The starting design was a nanobody directed at a bacterial 4a-hydroxytetrahydrobiopterin dehydratase. All structures and all effects of substitutions described here were computed, not measured.

Target sequence: MEDKTPLNEEEVAQALRTLPGWRVEGKELCKDYRFENFQQINRFLPRLAATIVEQNHHPDFVFAPGEKRLSIRTTTHSTGGLTQADLDLARALEREARS

Starting nanobody, numbered sequentially along the chain: QVQLQESGGGLVQAGGSLRLSCAASGTFFIVYFNGWYRQAPGKERELVASILSDGSTKYADSVKGRFTISRDNAKNTVYLQMNSLKPEDTAVYYCAVFALLREPVLRLPFYWGQGTQVTVSS

Structure prediction before any mutation:
Amino acid sequence: MEDKTPLNEEEVAQALRTLPGWRVEGKELCKDYRFENFQQINRFLPRLAATIVEQNHHPDFVFAPGEKRLSIRTTTHSTGGLTQADLDLARALEREARS
Amino acid sequence: QVQLQESGGGLVQAGGSLRLSCAASGTFFIVYFNGWYRQAPGKERELVASILSDGSTKYADSVKGRFTISRDNAKNTVYLQMNSLKPEDTAVYYCAVFALLREPVLRLPFYWGQGTQVTVSS
């Protein structure tokens, strides 16, 4: 993580305007992805892994295979809140989801 | 229960070679990503090499041309071939796997090994 400057509420609110389905819950930036089938899951998850590695920023996530649902939560633990690293991860994940 | 075990580390002179192995003791349902990370004393852990389920690879700039990641799916093992080793490659090397199990996973689908020490003397 290169930028650990905490974001204020206005900066987060502005970023959320371009991050469909993302929301703030407490100190975390969160999204739930729902898939129709395992073909979609098998396409997305390797790209998610590559994105996490490229960003060097590791979110928490829970995968419920029976529901085909992936819940992602990201925060910058060292600051106790959200930073540009969290937003960059979310934006990168949205680019992978659209492609 | 899945555990990762690294092996193949040790002491080697500069210019030498080592081959690291990472074997999984359990069964993953689907493997999406395998990677090697390293952490030198006082530094942050960094990605060294990765391989995706489609076979595509990526390397840190500092190791390109010297290190090669490969995977043997039949043995459930990932390798890191390290050639032309330099003292700055000295670190603990960790393998990582991003994969699903058959059971519902309530947390992280990343799995980490315990690490193997690589020491390169000049």
């Amino acid at each position: 993580m290169e930028d650990k400057t905490p974001l204020n509420e206005e900066e987060v609110a502005q970023a959320l305007r371009t991050l469909p389905g993302w929301r703030v819950e407490g100190k975390e930036l969160c999204k739930d992805y729902r898939f129709e089938n395992f073909q979609q899951i098998n396409r997305f998850l390797p790209r998610l892994a590559a994105t996490i590695v490229e960003q060097n920023h590791h979110p928490d996530f829970v995968f419920a295979p029976g529901e085909k649902r992936l819940s992602i939560r990201t925060t910058t633990h060292s600051t106790g809140g959200l930073t540009q690293a969290d937003l960059d991860l979310a934006r990168a994940l949205e680019r992978e989801a659209r492609s | 229960q899945v555990q990762l075990q690294e092996s193949g580390g040790g002491l080697v002179q500069a210019g030498g070679s080592l081959r690291l192995s990472c074997a999984a003791s359990g069964t993953f349902f689907i493997v999406y990503f395998n990677g090697w990370y390293r952490q030198a004393p006082g530094k942050e852990r960094e990605l060294v090499a990765s391989i995706l389920s489609d076979g595509s690879t990526k390397y840190a700039d500092s190791v390109k041309g010297r290190f090669t990641i490969s995977r043997d799916n039949a043995k459930n093992t990932v390798y890191l071939q390290m050639n032309s080793l330099k003292p700055e490659d000295t670190a603990v090397y960790y393998c990582a796997v991003f994969a699903l199990l058959r059971e519902p996973v309530l947390r992280l689908p990343f799995y980490w090994g315990q690490g193997t020490q690589v020491t390169v003397s000049s």

The nanobody lay across a largely nonpolar surface of helix and strand. In CDR1, Tyr32 hydrogen-bonded to target Asn42 and rested against Leu45 and Pro46, while Phe33 covered Ala49 and Val53. Framework Leu47 also met Val53, and CDR2 Lys58 formed a salt bridge with target Glu54. From CDR3, Phe98, Leu100, Pro109 and Phe110 together covered the target's helical Leu45, Leu48, Ala49 and Ile52 and its strand residues Phe61 and Phe63. This design was the first baseline, the running best against which each candidate was compared.

## Candidate 1: Y32M

Y32M left predicted affinity about the same and was not adopted. Methionine kept contact with target Leu45 but gave up Pro46 and the hydrogen bond to Asn42, while binder Phe98 exchanged Leu45 for Ile52. The hydrogen bond therefore seemed dispensable in this setting.

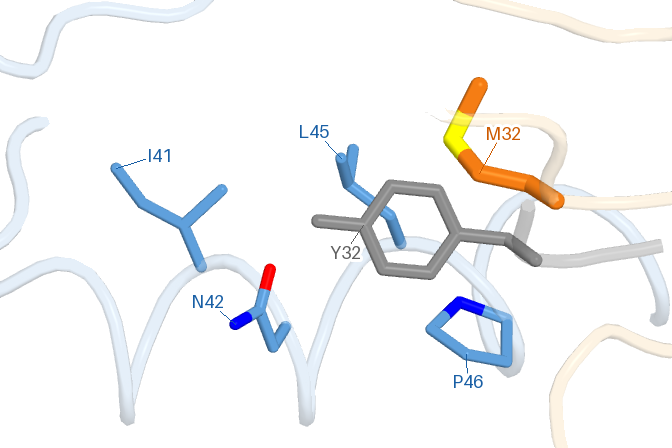
Y32M beside target Asn42, Leu45 and Pro46, with the old side chain gray, the new one orange and target residues blue. Only one of the repeated predictions is pictured each time, with dashes for its possible hydrogen bonds; the text goes by what most predictions agree on, which may be fewer bonds.

## Candidate 2: L52Y+L100V

L52Y+L100V ranked level with the baseline, which stayed in place. CDR2 Leu52 had only grazed target Pro46 and Ala50, whereas Leu100 had rested on Leu45 and Phe63. The candidate could not be placed reliably, so its contacts offered no explanation.

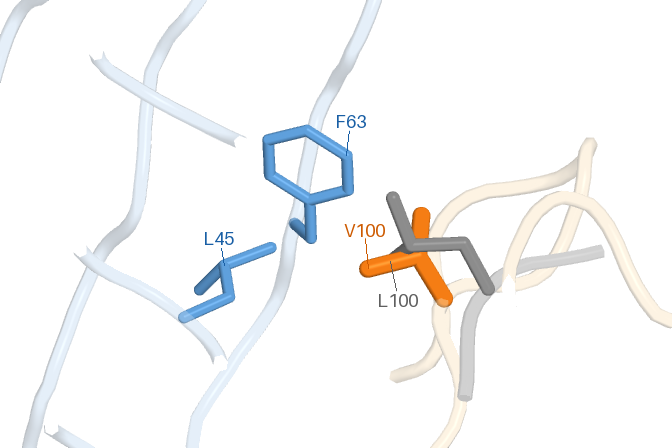
L100V with target Leu45 and Phe63.

## Candidate 3: L106G+F110W

L106G+F110W was predicted to improve binding and became the baseline. CDR3 Leu106 had merely brushed target Phe61 and Val62; glycine instead made a backbone-to-backbone hydrogen bond with Phe63, perhaps because it let the loop approach the strand. Tryptophan kept the old contacts with Ala49 and Ile52 and also reached target His58. Either substitution could have supplied the gain.

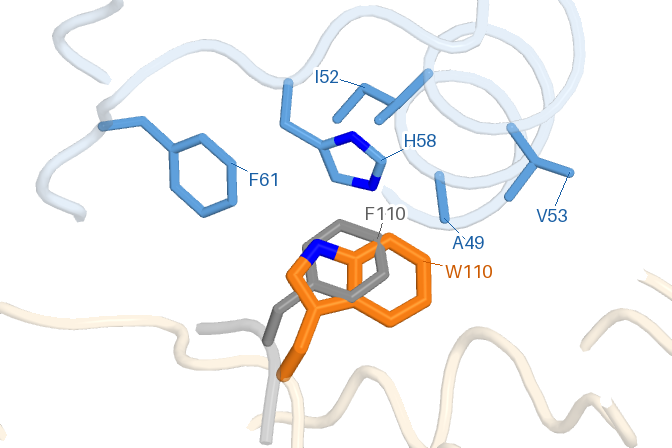
F110W among target Ala49, Ile52, Val53, His58 and Phe61.

## Candidate 4: D54A+G106F

D54A+G106F ranked worse and was dropped. CDR2 Asp54 had no consistent partner on the target, but Gly106 had bonded to the backbone of Phe63. A bulky ring may have obstructed that approach, although the pose was uncertain and neither substitution was tested alone.

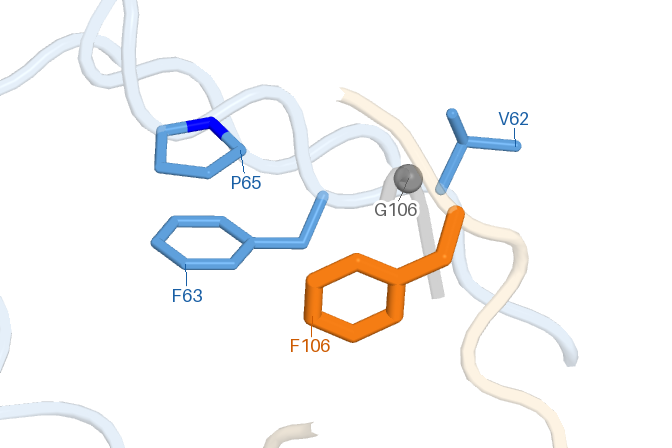
G106F near target Val62, Phe63 and Pro65.

## Candidate 5: L108F+W110V

With L108F+W110V, the nanobody was less likely to bind, by the model. In the baseline, CDR3 Leu108 lay on target Phe61, and Trp110 spanned Ala49, Ile52 and His58. No dependable pose emerged, but valine was probably too small to replace the indole, and phenylalanine may have fitted poorly in leucine's place.

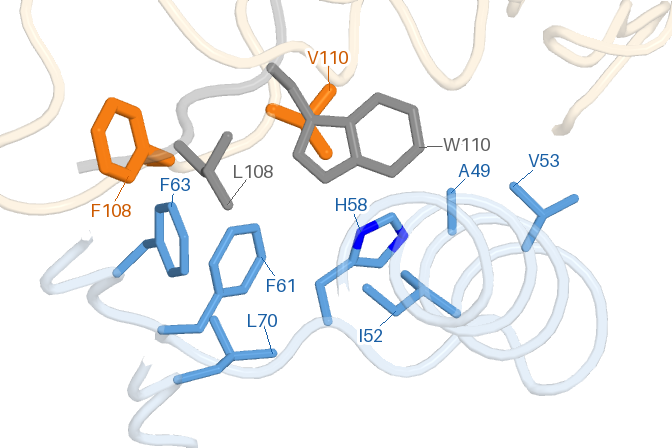
W110V and L108F with target Ala49, Ile52, His58, Phe61 and Phe63.

## Candidate 6: Y32K+L52F

Predicted affinity was far lower for Y32K+L52F. The pair replaced the tyrosine at target Asn42, Leu45 and Pro46 with a charged chain and enlarged a residue that had scarcely reached Pro46 and Ala50. Without a trustworthy pose, the loss could not be assigned to either.

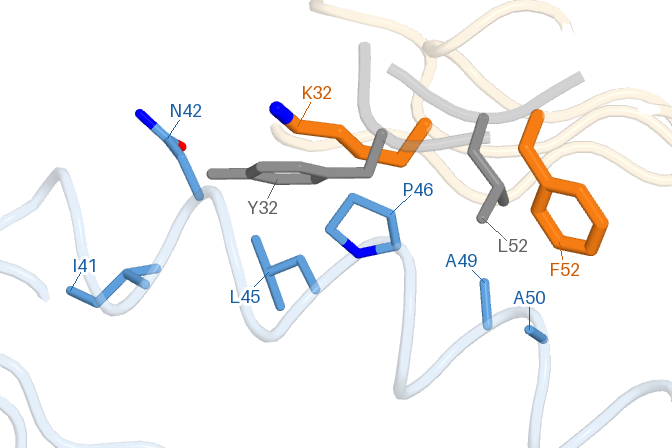
Y32K and L52F with target Asn42, Leu45, Pro46 and Ala50.

## Candidate 7: K58Y

K58Y was predicted to impair binding. Binder Lys58 made only marginal contact with target Glu54 in this baseline, and the tyrosine's placement was unclear. Losing a positive charge near the glutamate was a plausible cause, since charges attract even without close contact.

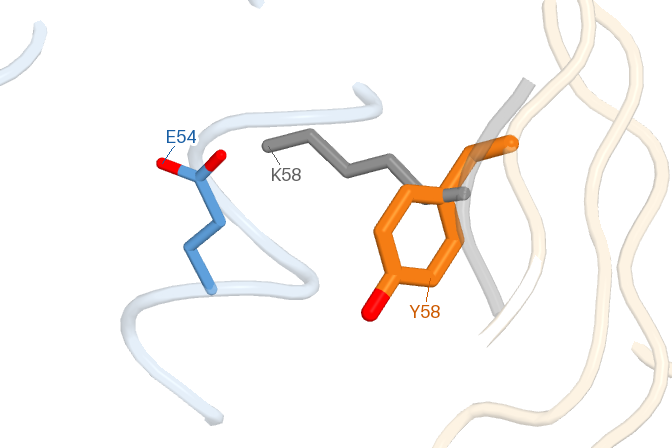
K58Y beside target Glu54.

## Candidate 8: Y32T+L108W

Y32T+L108W ranked far below the baseline. Threonine was probably too short to cover target Asn42, Leu45 and Pro46 as tyrosine had, and tryptophan may have crowded Phe61, where Leu108 had rested. The pose was too uncertain to confirm either reading.

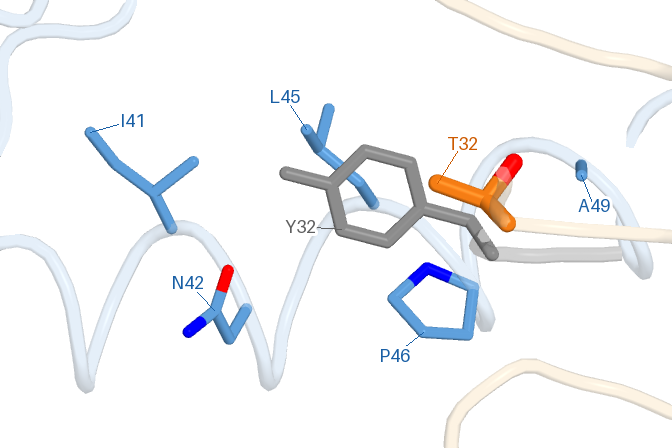
Y32T with target Asn42, Leu45 and Pro46.

## Candidate 9: S53W+G106L

The model rated S53W+G106L less likely to bind and gave it no clear pose. CDR2 Ser53 had lightly touched target Pro46, and Gly106 had bonded to Phe63. Restoring leucine, like introducing phenylalanine earlier, was consistent with a preference for glycine at 106, but the bulky Trp53 could equally have been responsible.

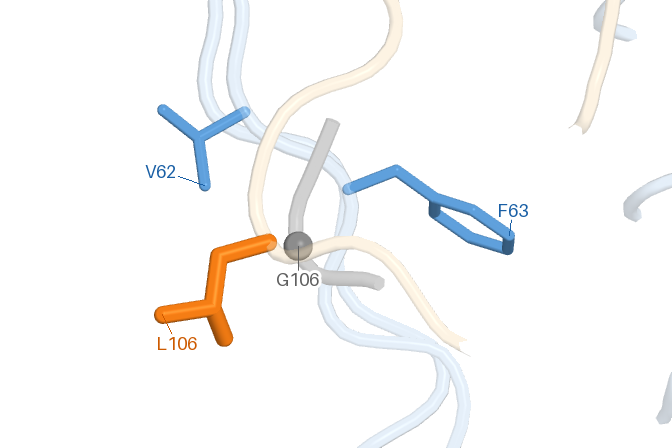
G106L beside target Val62 and Phe63.

## Candidate 10: F28S+L52T

F28S+L52T had higher predicted affinity, and both substitutions were carried forward. CDR1 position 28 made no lasting contact before or after. Thr52 settled against target Pro46, which leucine had only skimmed; binder Phe33 gained Ala50, and Trp110 gained Val53. The smaller residue at 52 may have let the nanobody sit closer to the helix, though its effect was not isolated.

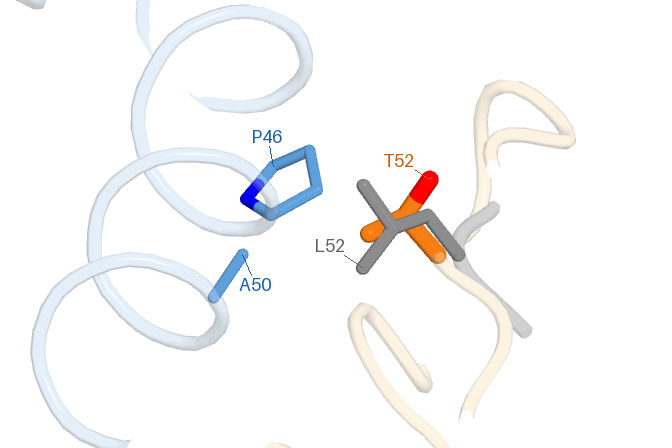
L52T with target Pro46 and Ala50.

## Candidate 11: S53L

S53L ranked worse than the new baseline and was discarded. Leucine pressed against target Pro46, which serine had hardly reached, so the contacts did not explain the decline. More nonpolar contact was no guarantee of a better prediction.

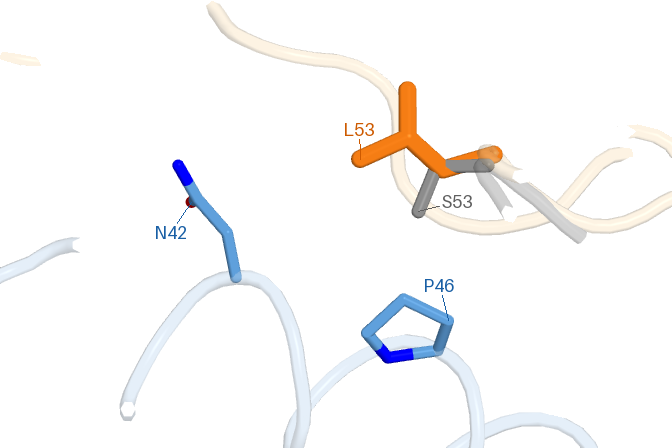
S53L near target Asn42 and Pro46.

## Candidate 12: P109D

P109D made the nanobody more likely to bind, by the model, and was retained. Proline had rested on target Phe61, whereas aspartate only brushed it, and binder Phe98 regained contact with Leu48. With no new salt bridge evident, the benefit may have come from freeing the CDR3 backbone of proline's constraint.

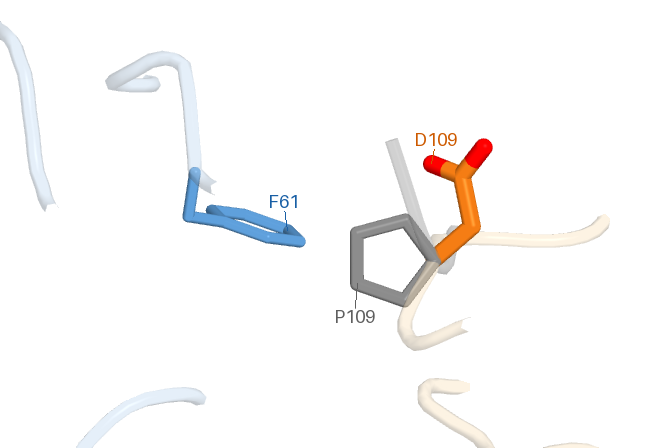
P109D beside target Phe61.

## Candidate 13: S56T+V105G

S56T+V105G ranked better and took over as the baseline. Neither serine nor threonine at CDR2 position 56 engaged the target consistently. Nor had CDR3 Val105, while its replacement came just within reach of target Phe63 and Pro65. Such faint contacts explained little, though a second glycine beside Gly106 may have eased the loop's turn.

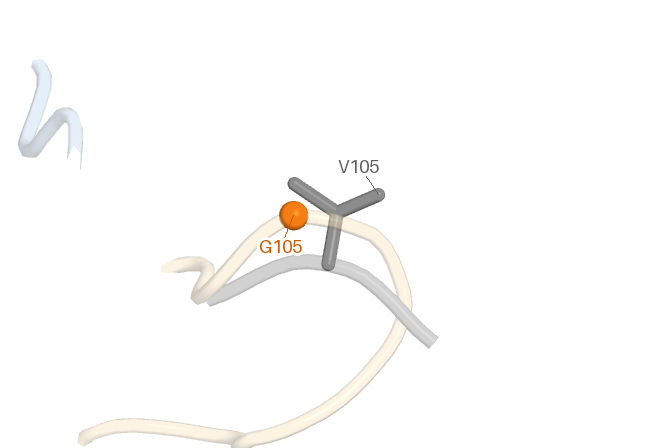
V105G, with no target residue near enough to be drawn.

## Candidate 14: E103D+W110F

Predicted affinity fell with E103D+W110F. CDR3 position 103 had no regular target contact with either acid. Phenylalanine at 110 kept target Ala49, Ile52 and Val53 but traded Phe61 for His58, and binder Leu108 lost Phe63. This suggested that the larger indole better linked helix to strand, although the accompanying substitution left some doubt.

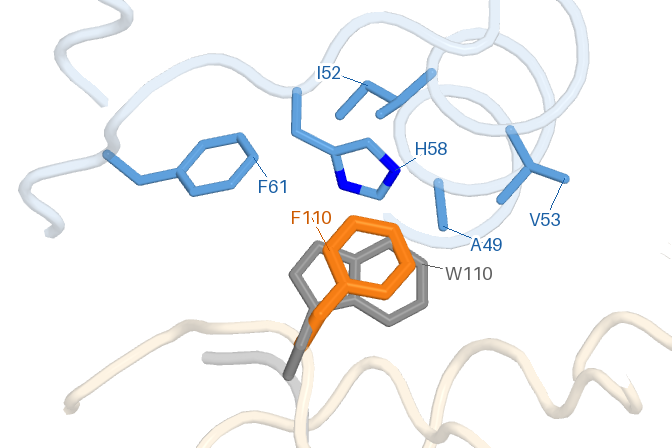
W110F among target Ala49, Ile52, Val53, His58 and Phe61.

## Candidate 15: F33L+S53R

F33L+S53R was predicted to weaken binding. Leu33 met the same target residues as phenylalanine, namely Ala49, Ala50 and Val53, while Arg53 lost serine's light touch on Pro46. Binder Trp110 shifted from Phe61 to His58. Poorer seating of the nanobody was a possible cause, and either substitution might have produced it.

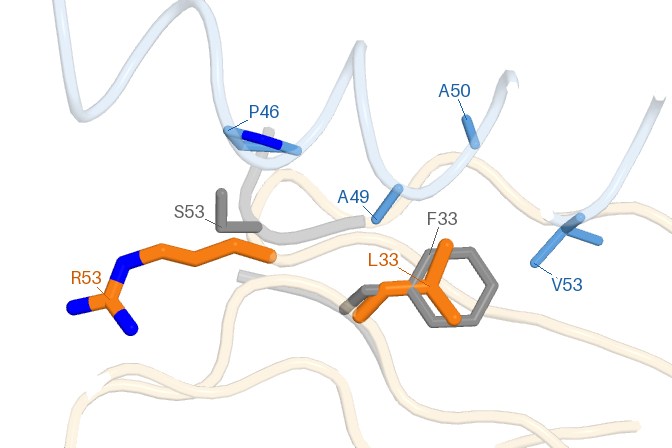
F33L and S53R with target Pro46, Ala49, Ala50 and Val53.

## Candidate 16: Y32K

Y32K, now on its own, ranked worse. Lysine preserved the hydrogen bond to target Asn42 and the contacts with Leu45 and Pro46, but binder Phe98 lost Leu45. Since methionine had been tolerated earlier without that bond, a charge beside this nonpolar patch seemed the likelier problem.

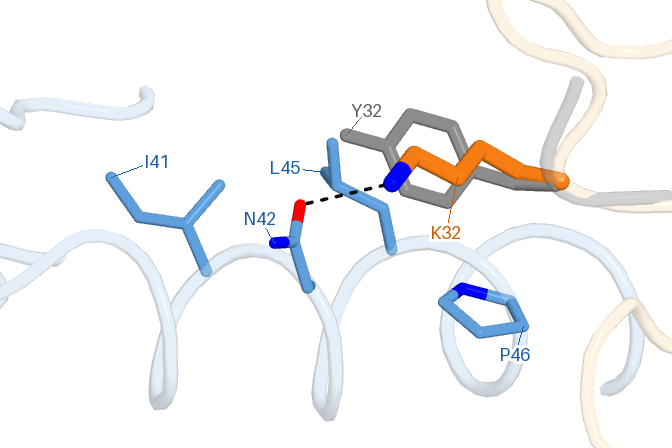
Y32K beside target Asn42, Leu45 and Pro46.

## Candidate 17: F33I+L108W

F33I+L108W was far less likely to bind, by the model, and yielded no reliable pose. Phe33 had covered target Ala49, Ala50 and Val53, and Leu108 had nestled among Leu45, Phe61 and Phe63. Both candidates carrying Trp108 fared far worse, suggesting limited room there, though each had a second substitution.

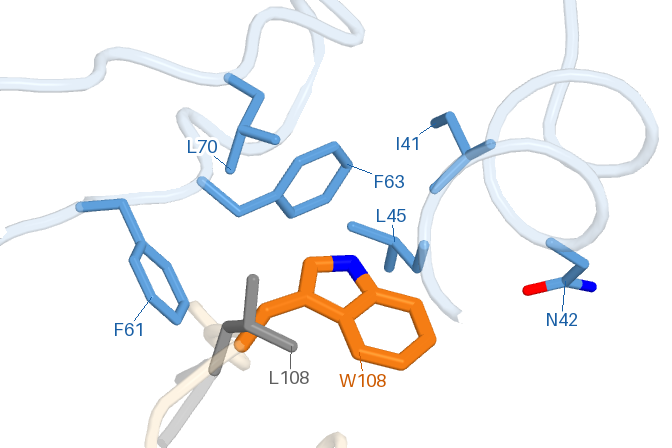
L108W with target Leu45, Phe61 and Phe63.

## The final design

The best design overall was candidate 13, carrying F28S+L52T+S56T+V105G+L106G+P109D+F110W. It ranked far better than the start, and its interface was predicted with confidence.

Final nanobody: QVQLQESGGGLVQAGGSLRLSCAASGTSFIVYFNGWYRQAPGKERELVASITSDGTTKYADSVKGRFTISRDNAKNTVYLQMNSLKPEDTAVYYCAVFALLREPGGRLDWYWGQGTQVTVSS

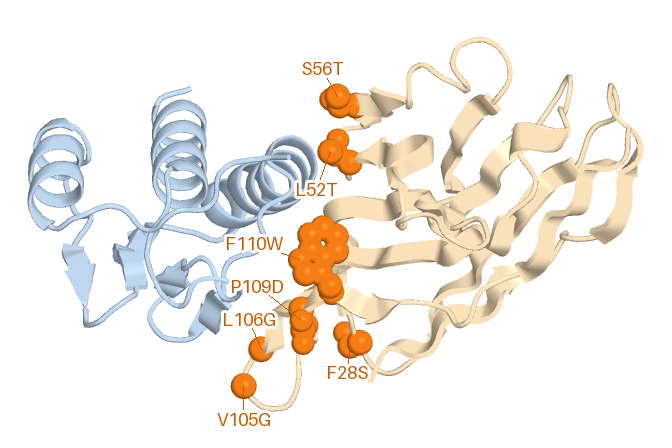
The whole final complex, with the target pale blue, the binder pale orange and side chains that differ from the start as orange spheres.

The predictions favored continuous nonpolar coverage of the target's helix and neighboring strand. Binder Phe98 lay on Leu45, Leu48, Ala49 and Phe61, and Leu100 on Phe63. Leu108 fitted among Leu45, Phe61 and Phe63, while the broad ring of Trp110 spanned Ala49, Ile52, Val53 and Phe61. Phe33 and Leu47 completed the cover around Val53. At binder position 32, a sizeable uncharged residue suited target Leu45, and a positive charge at binder position 58 complemented Glu54.

Around this core, the model preferred small residues at binder positions 52 and 53, glycines at 105 and 106, and aspartate over proline at 109, although several of these preferences rested on paired substitutions. It argued most directly against lysine at 32, leucine at 53 and tyrosine at 58. Less certainly, it disfavored aromatic bulk at 108, larger residues at 106 and smaller ones at 33 or 110.